A helical minibinder against an Erythrobacter DUF4142 protein

The surface that the binder covered on the DUF4142 domain-containing protein from Erythrobacter lay mostly along one helix, where acidic side chains were interspersed with alanines, leucines and threonines. It continued into a loop bearing a phenylalanine and a lysine.

Target sequence: MRHRYFKVLIAASAATFLSACAGSSDKYPSLAIRDFERTQGQFTPLQAEEPAPIRAVATSQDLNDLVARAETSHGRFTRSQTNATALVRLAAGKSIESDDRQRALVALADLTAMRSDTAIALADLDLLTAEAATTFAPKEDIELARSKVETIITAQNRALDVLWQRLSQ

Starting binder, 78 residues: MWRWRQRRRLRRMFRELMRLIEAIPGHGERLERLARAVRRRYEEAMYQDDPYRVRMLEEKVEEAIAALRRRRRRQRRR

Here is the predicted structure of the unmutated complex.
């Protein structure tokens, strides 16, 4: 006989919410879930009483789009990195108030923003990883996509660390 | 009793997972889906009697916590 734990779980609006959920929506993960092959890059919309299928939390297209966003942002990063490298070299040893130093700082801030754009994709992949874990959904494709973007971020971090070290000399 | 200790530990892990989710700034469909999945899994865990399934839930919650902690570490980089 459970009754007080419901209030702890749902806090403020438990009575109304529990009435809706008491429809036994969680009792029967059914064999109908095995109809996964009908994916067209569209997920079934979530509804309060619909059984949760054991399906991927993201389509291959969703994952490819996240990787492509990261790769596009990385393309901007690498193109701007060439210019930032030259500006950092010109700024070496100059005062913080010099024009050369200020241009280098702006270039490094721009690279940092491009890394932040790349990191959005990785943050989304971490959310998908957590969702897949908590729903017992497949995670192999998510991990592959995450590995690709993590490789990009690692390279960007190294490039920025090198440029900051050169600027501090 | 091992079952009582295991259930208490699992409850604490779910609290940590919810804390990590609540600390993520903003909102979006992915974050909302994750929060719903975690709340649903917590409710299931509180009524689960099979120790093998409780261990599986612990492993999955640990995986989710690890993913969100990686996300948080990256957000703190300057």
């Amino acid at each position: 006989m459970r009754h007080r734990y419901f209030k702890v779980l749902i806090a403020a609006s438990a009575a109304t919410f529990l009435s809706a959920c008491a429809g036994s929506s969680d009792k029967y993960p059914s064999l109908a879930i095995r109809d996964f092959e009908r994916t067209q890059g569209q997920f079934t919309p979530l509804q309060a009483e619909e059984p949760a299928p054991i399906r991927a939390v993201a389509t291959s297209q969703d994952l490819n789009d996240l990787v492509a966003r990261a790769e596009t942002s990385h393309g901007r990063f690498t193109r701007s990195q060439t210019n930032a490298t030259a500006l950092v070299r010109l700024a070496a040893g100059k005062s913080i108030e010099s024009d050369d130093r200020q241009r280098a700082l702006v270039a490094l801030a721009d690279l940092t923003a491009m890394r932040s754009d790349t990191a959005i994709a990785l943050a989304d992949l971490d959310l998908l990883t957590a969702e897949a874990a908590t729903t017992f959904a497949p995670k192999e494709d998510i991990e592959l996509a995450r590995s690709k973007v993590e490789t990009i971020i690692t390279a960007q971090n190294r490039a920025l660390d090198v440029l900051w070290q050169r600027l501090s000399q | 009793m091992w079952r009582w200790r295991q259930r208490r530990r699992l409850r604490r892990m779910f609290r940590e997972l919810m804390r990590l989710i609540e600390a993520i700034p903003g909102h979006g469909e992915r974050l909302e889906r994750l929060a719903r999945a975690v709340r649903r899994r917590y409710e299931e865990a509180m009524y689960q009697d099979d120790p093998y399934r409780v261990r599986m839930l612990e492993e999955k919650v640990e995986e989710a916590i690890a993913a969100l902690r990686r996300r948080r570490r990256r957000q703190r980089r300057r």

The binder met this surface with its second and third helices. Its Arg30, Arg33 and Glu63 formed salt bridges with target Asp124, Glu131 and Lys139, respectively, while its Arg70 and Arg74 paired with target Asp126. Other binder side chains gathered around target Ala130 and Phe136. However believable, the structures and binding effects described here were computed, not measured.

The first design carried Ala67Val, in the binder's third helix, and computed binding went down sharply. Alanine had rested against target Thr129, and valine touched Asp126 as well. The binder shifted, and among other changes its Arg70 lost the salt bridge to Asp126. A branched side chain was probably too bulky where the helices approached so closely.

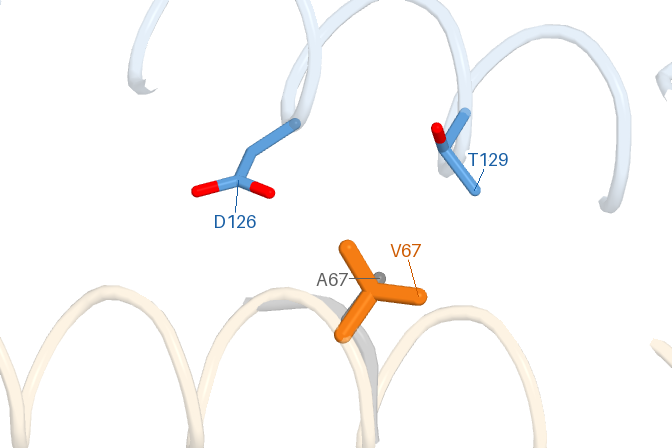
Ala67Val is shown beside target Asp126 and Thr129, with the old side chain gray, the new one orange and target residues blue. Each close-up shows one of several predicted models, with close polar atoms joined by dashes; the text goes by what most predictions agree on, which may be fewer bonds.

Arg36Glu with Glu63Arg was far inferior to the starting design by the score. Position 36, in the second helix, had no stable target contact in either form. At position 63, the salt bridge to target Lys139 gave way to an arginine that only grazed Lys139 and Ala133. Placing a positive charge by the lysine was a plausible cause, although the two mutations were not tested apart.

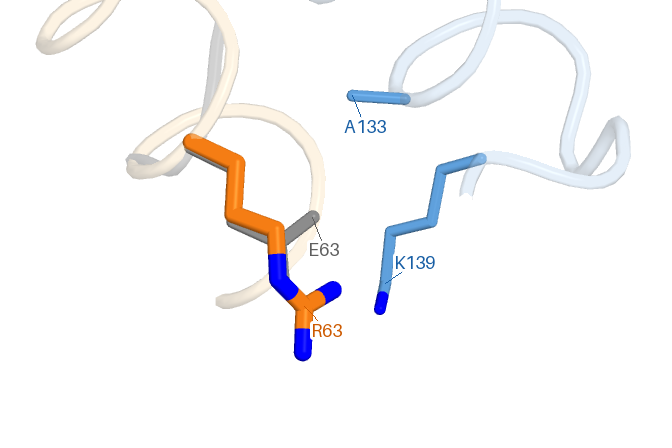
Glu63Arg is shown with target Ala133 and Lys139.

With Arg71Phe, in the third helix, predicted affinity was much lower than at the start. Arginine had stretched across target Ala123, Asp126 and Leu127, whereas phenylalanine met only Ala123. The rigid ring apparently could not follow the surface as the long, flexible chain had, and it offered no positive charge to this acidic region.

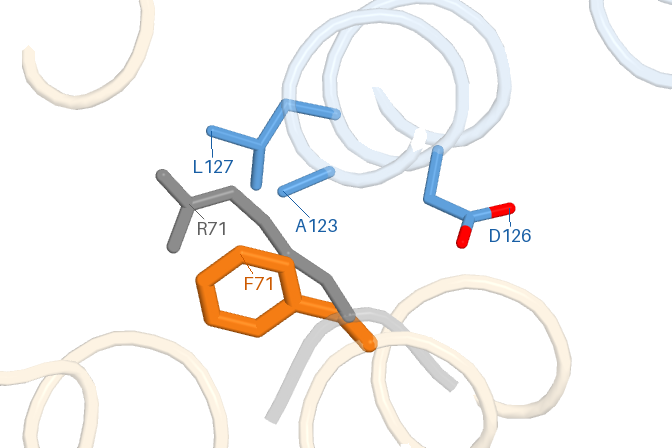
Arg71Phe is shown with target Ala123, Asp126 and Leu127.

The calculation strongly disfavored Arg33Leu, in the second helix, relative to the starting design. Arginine had lain against target Glu131, paired with its charge and hydrogen-bonded to the backbone of target Val57. Leucine could supply neither polar interaction, which may explain why no reliable binding arrangement emerged for this design.

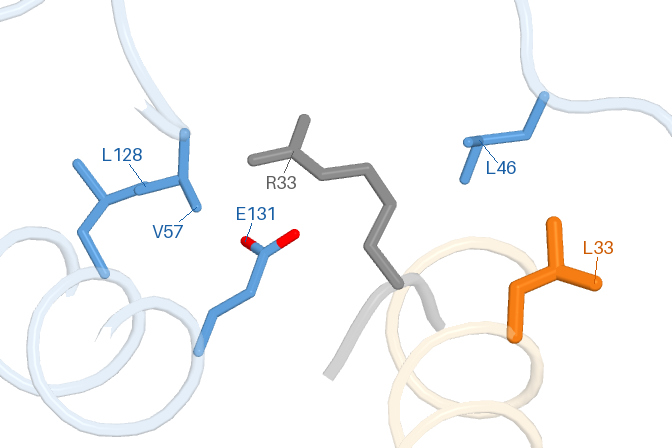
Arg33Leu is overlaid on the earlier design's pose, with target Leu46, Val57, Leu128 and Glu131.

Arg11Gln and Arg41His together sent computed binding far below that of the start. Position 11, in the first helix, made no lasting contact before or after. In the second helix, His41 kept the arginine's hydrogen bond to the backbone of target Thr134 and its packing against Phe136. The binder moved, but the contacts did not explain the loss.

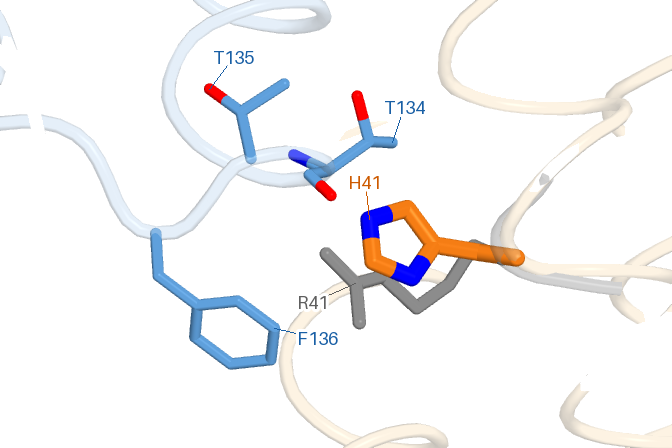
Arg41His is shown with target Thr134, Thr135 and Phe136.

Lys60Arg with Glu63Gln, both in the third helix, gave higher predicted affinity and became the best design so far. Lys60 had leaned on target Phe136, close to the like charge of Lys139. Arginine kept the Phe136 contact, packed against target Ala133 and hydrogen-bonded to the backbones of Ala132 and Ala133. Gln63 replaced the salt bridge to Lys139 with a hydrogen bond. Arginine's broad guanidinium group may have suited the exposed carbonyls near the end of the target helix, but neither mutation could be credited alone. Both were carried forward.

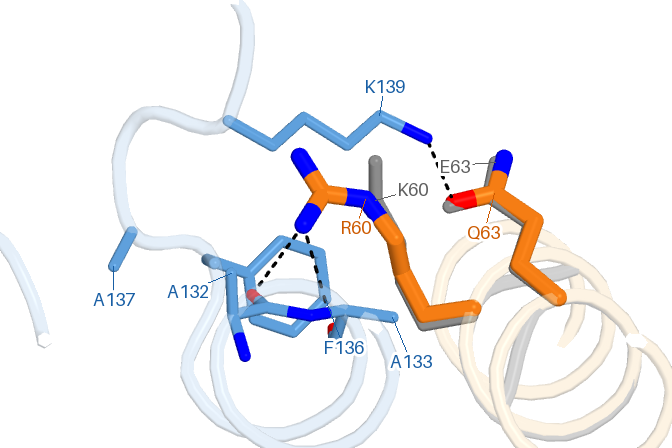
Lys60Arg and Glu63Gln are shown with target Ala132, Ala133, Phe136 and Lys139.

Adding Leu17Asn and Arg33Gln to this design made it inferior by the score. Position 17, in the first helix, only brushed target Thr134 in either form. Gln33 retained none of the arginine's contacts with target Val57 and Glu131, and binder Arg30 switched its salt bridge from Asp124 to Glu131. As with leucine, a shorter, neutral residue at position 33 seemed a poor substitute, though Asn17 may have contributed.

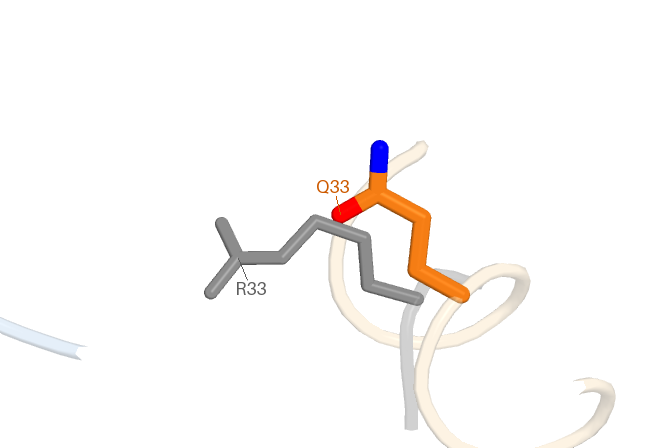
Arg33Gln is shown with no target residue near enough to be drawn.

Computed binding went down with Glu22Met, in the first helix, and His27Asp, in the following loop. Neither position held a steady contact with the target before or after. The binder shifted and its Arg33 lost the hydrogen bond to target Val57, suggesting an indirect effect.

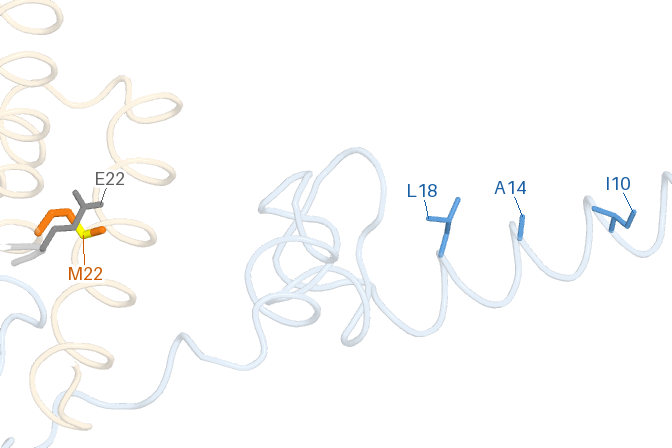
Glu22Met is shown with target Ile10, Ala14 and Leu18.

His27Asn with Glu32Gly was disfavored by the calculation against the best design so far. Again the mutated positions had no stable target contacts, and binder Arg33 let go of target Val57. Glycine may have loosened the second helix just beside that arginine, although the loop mutation could also have mattered.

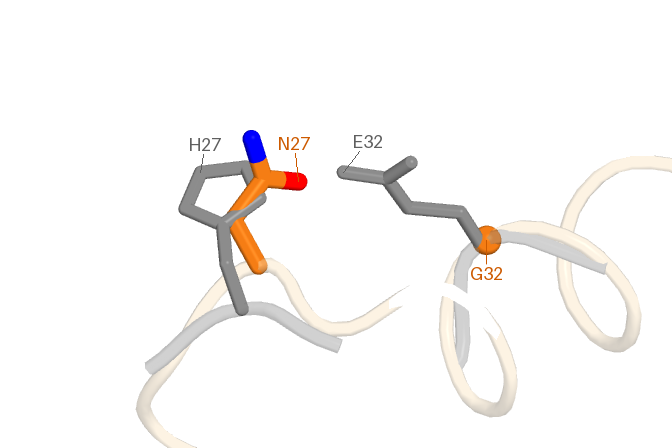
His27Asn and Glu32Gly are shown with no target residue near enough to be drawn.

For Leu34Tyr, in the second helix, predicted affinity was lower. Leucine had covered target Ala130 and Glu131, while tyrosine lay against Glu131 and Thr135. Binder Arg30 left target Asp124 for Glu131, and Arg33 lost its bond to Val57. The larger ring probably could not fit over Ala130 and so displaced its neighbors.

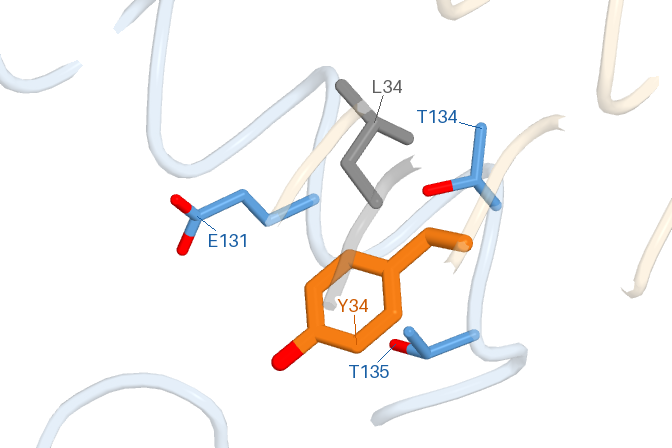
Leu34Tyr is shown with target Glu131, Thr134 and Thr135.

Tyr47Trp, farther along the second helix, left computed binding essentially unchanged and was not retained. In the best design so far the tyrosine had no consistent partner, whereas tryptophan reached target Phe17. This aromatic contact, outside the main patch, appeared to add little.

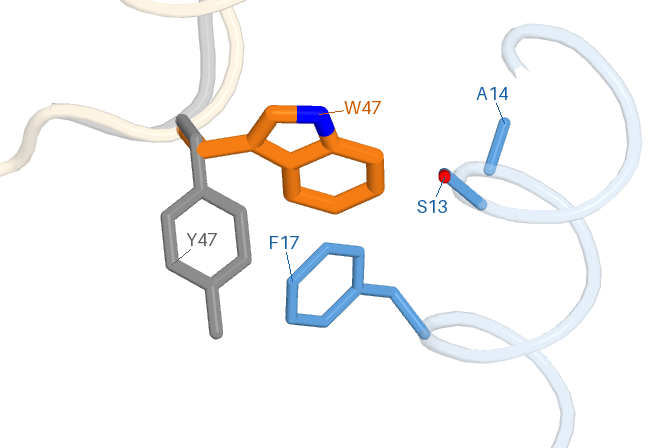
Tyr47Trp is shown with target Ser13, Ala14 and Phe17.

The design with Arg15Tyr and Arg70Tyr was inferior by the score. Position 15, in the first helix, engaged the target steadily in neither form. In the third helix, Tyr70 packed against target Glu150 and hydrogen-bonded to it, but gave up the salt bridge to Asp126. That charge pair may have been worth more than the new contacts and the relief from repulsion by target Arg146, though the effect of Tyr15 was not isolated.

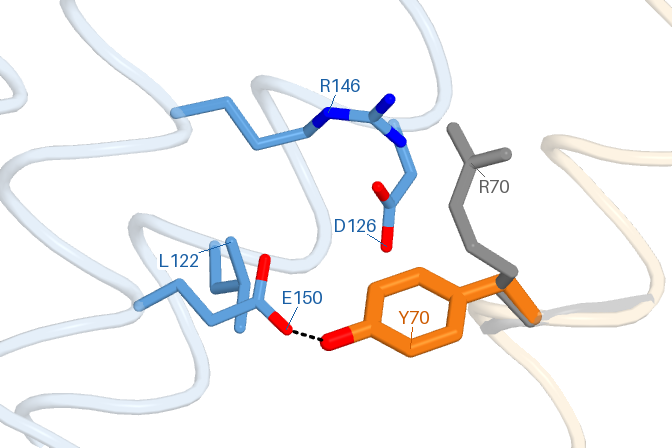
Arg70Tyr is shown with target Leu122, Asp126, Arg146 and Glu150.

Predicted affinity stayed about the same with Arg77Tyr, near the end of the third helix, and the arginine was kept. Both residues hydrogen-bonded to target Asn157. Tyrosine removed a like charge near target Arg115 and settled against Ala119 and Ile153, while binder Gln63 lost its bond to Lys139. The gains and losses may have cancelled.

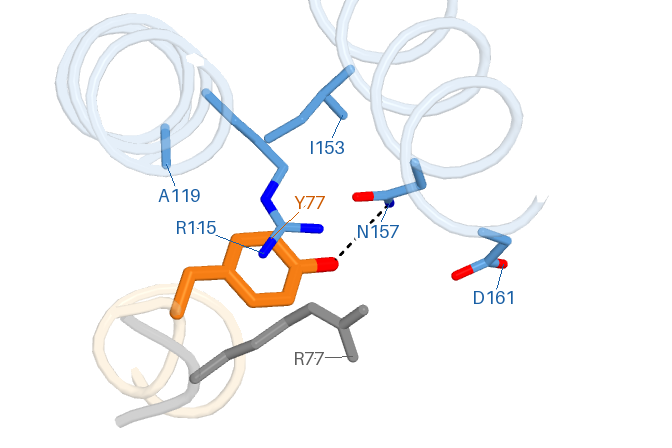
Arg77Tyr is shown with target Arg115, Ala119, Ile153 and Asn157.

Arg30Ile, in the second helix, was heavily disfavored by the calculation. Arginine had formed a salt bridge with target Asp124 and lain against Leu128, whereas isoleucine touched only Leu127. A hydrophobic contact apparently could not make up for the missing charge pair.

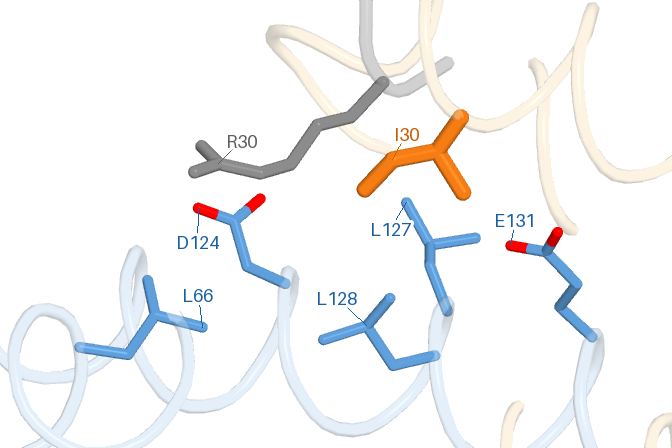
Arg30Ile is shown with target Asp124, Leu127, Leu128 and Glu131.

With Arg41Met, computed binding went up, and the mutation joined Arg60 and Gln63 in the best design so far. Methionine gave up the hydrogen bond to the backbone of target Thr134 but packed against both Thr134 and Phe136. As the binder resettled, its Arg53 reached Phe136 and its Ala67 met Ala130, while Arg60 lost its bond to Ala132. Since histidine had kept the Thr134 bond in a design that fared poorly, flexible nonpolar packing seemed to matter more here than that bond.

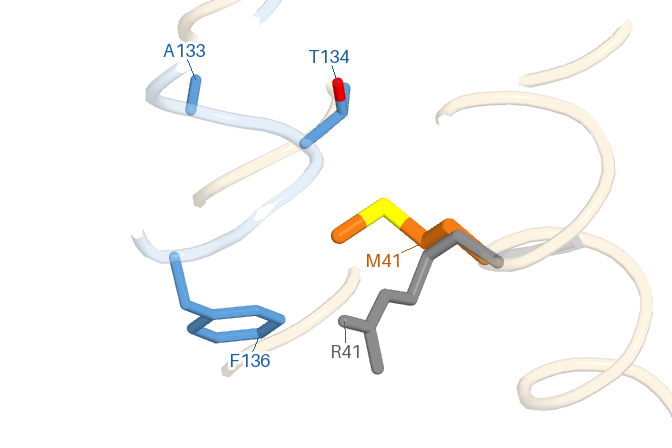
Arg41Met is shown with target Ala133, Thr134 and Phe136.

Met56Gln, in the third helix, was about level with this new design by the score and was not carried forward. Methionine had pressed against target Phe136, which glutamine only skimmed. The other binder side chains around the ring may have made this contact dispensable.

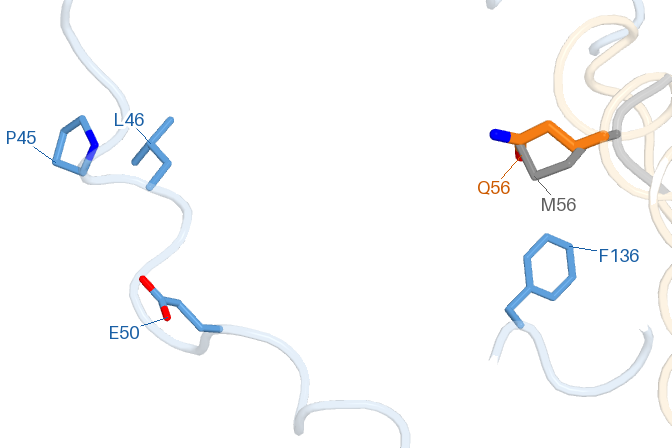
Met56Gln is shown with target Pro45, Leu46, Glu50 and Phe136.

The best design overall carried Arg41Met, Lys60Arg and Glu63Gln. Its predicted affinity was higher than that of the starting binder, and its interface was modelled with confidence.

Final binder: MWRWRQRRRLRRMFRELMRLIEAIPGHGERLERLARAVRRMYEEAMYQDDPYRVRMLEERVEQAIAALRRRRRRQRRR

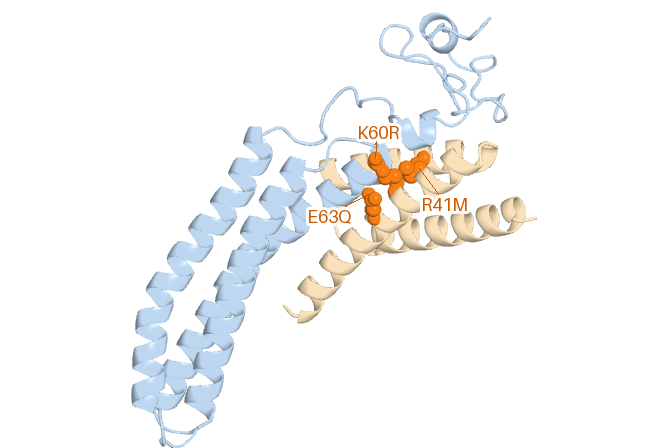
The whole final complex is shown with the target pale blue, the binder pale orange and the side chains that differ from the start as orange spheres.

Along the acidic stretch of this target, the predictions favored long, positively charged side chains: binder Arg30 at Asp124, Arg33 at Glu131 and the Val57 backbone, Arg71 across Ala123, Asp126 and Leu127, and probably Arg70 at Asp126. Every design that replaced one of these with a neutral residue lost computed binding. Over target Thr129 and Ala130, they favored a small alanine at binder position 67 and an aliphatic leucine at 34, with added bulk at either best avoided.

Around target Phe136 and the end of the helix, the predictions favored flexible nonpolar packing from binder Met41, together with the pairing of Arg60, which bonded to the target backbone, and neutral Gln63, which bonded to Lys139. Histidine at 41 and a positive charge at 63 looked unsuitable, although each was tried only alongside another mutation. Binder positions 47, 56 and 77 tolerated the substitutions tried, with no clear change in predicted affinity.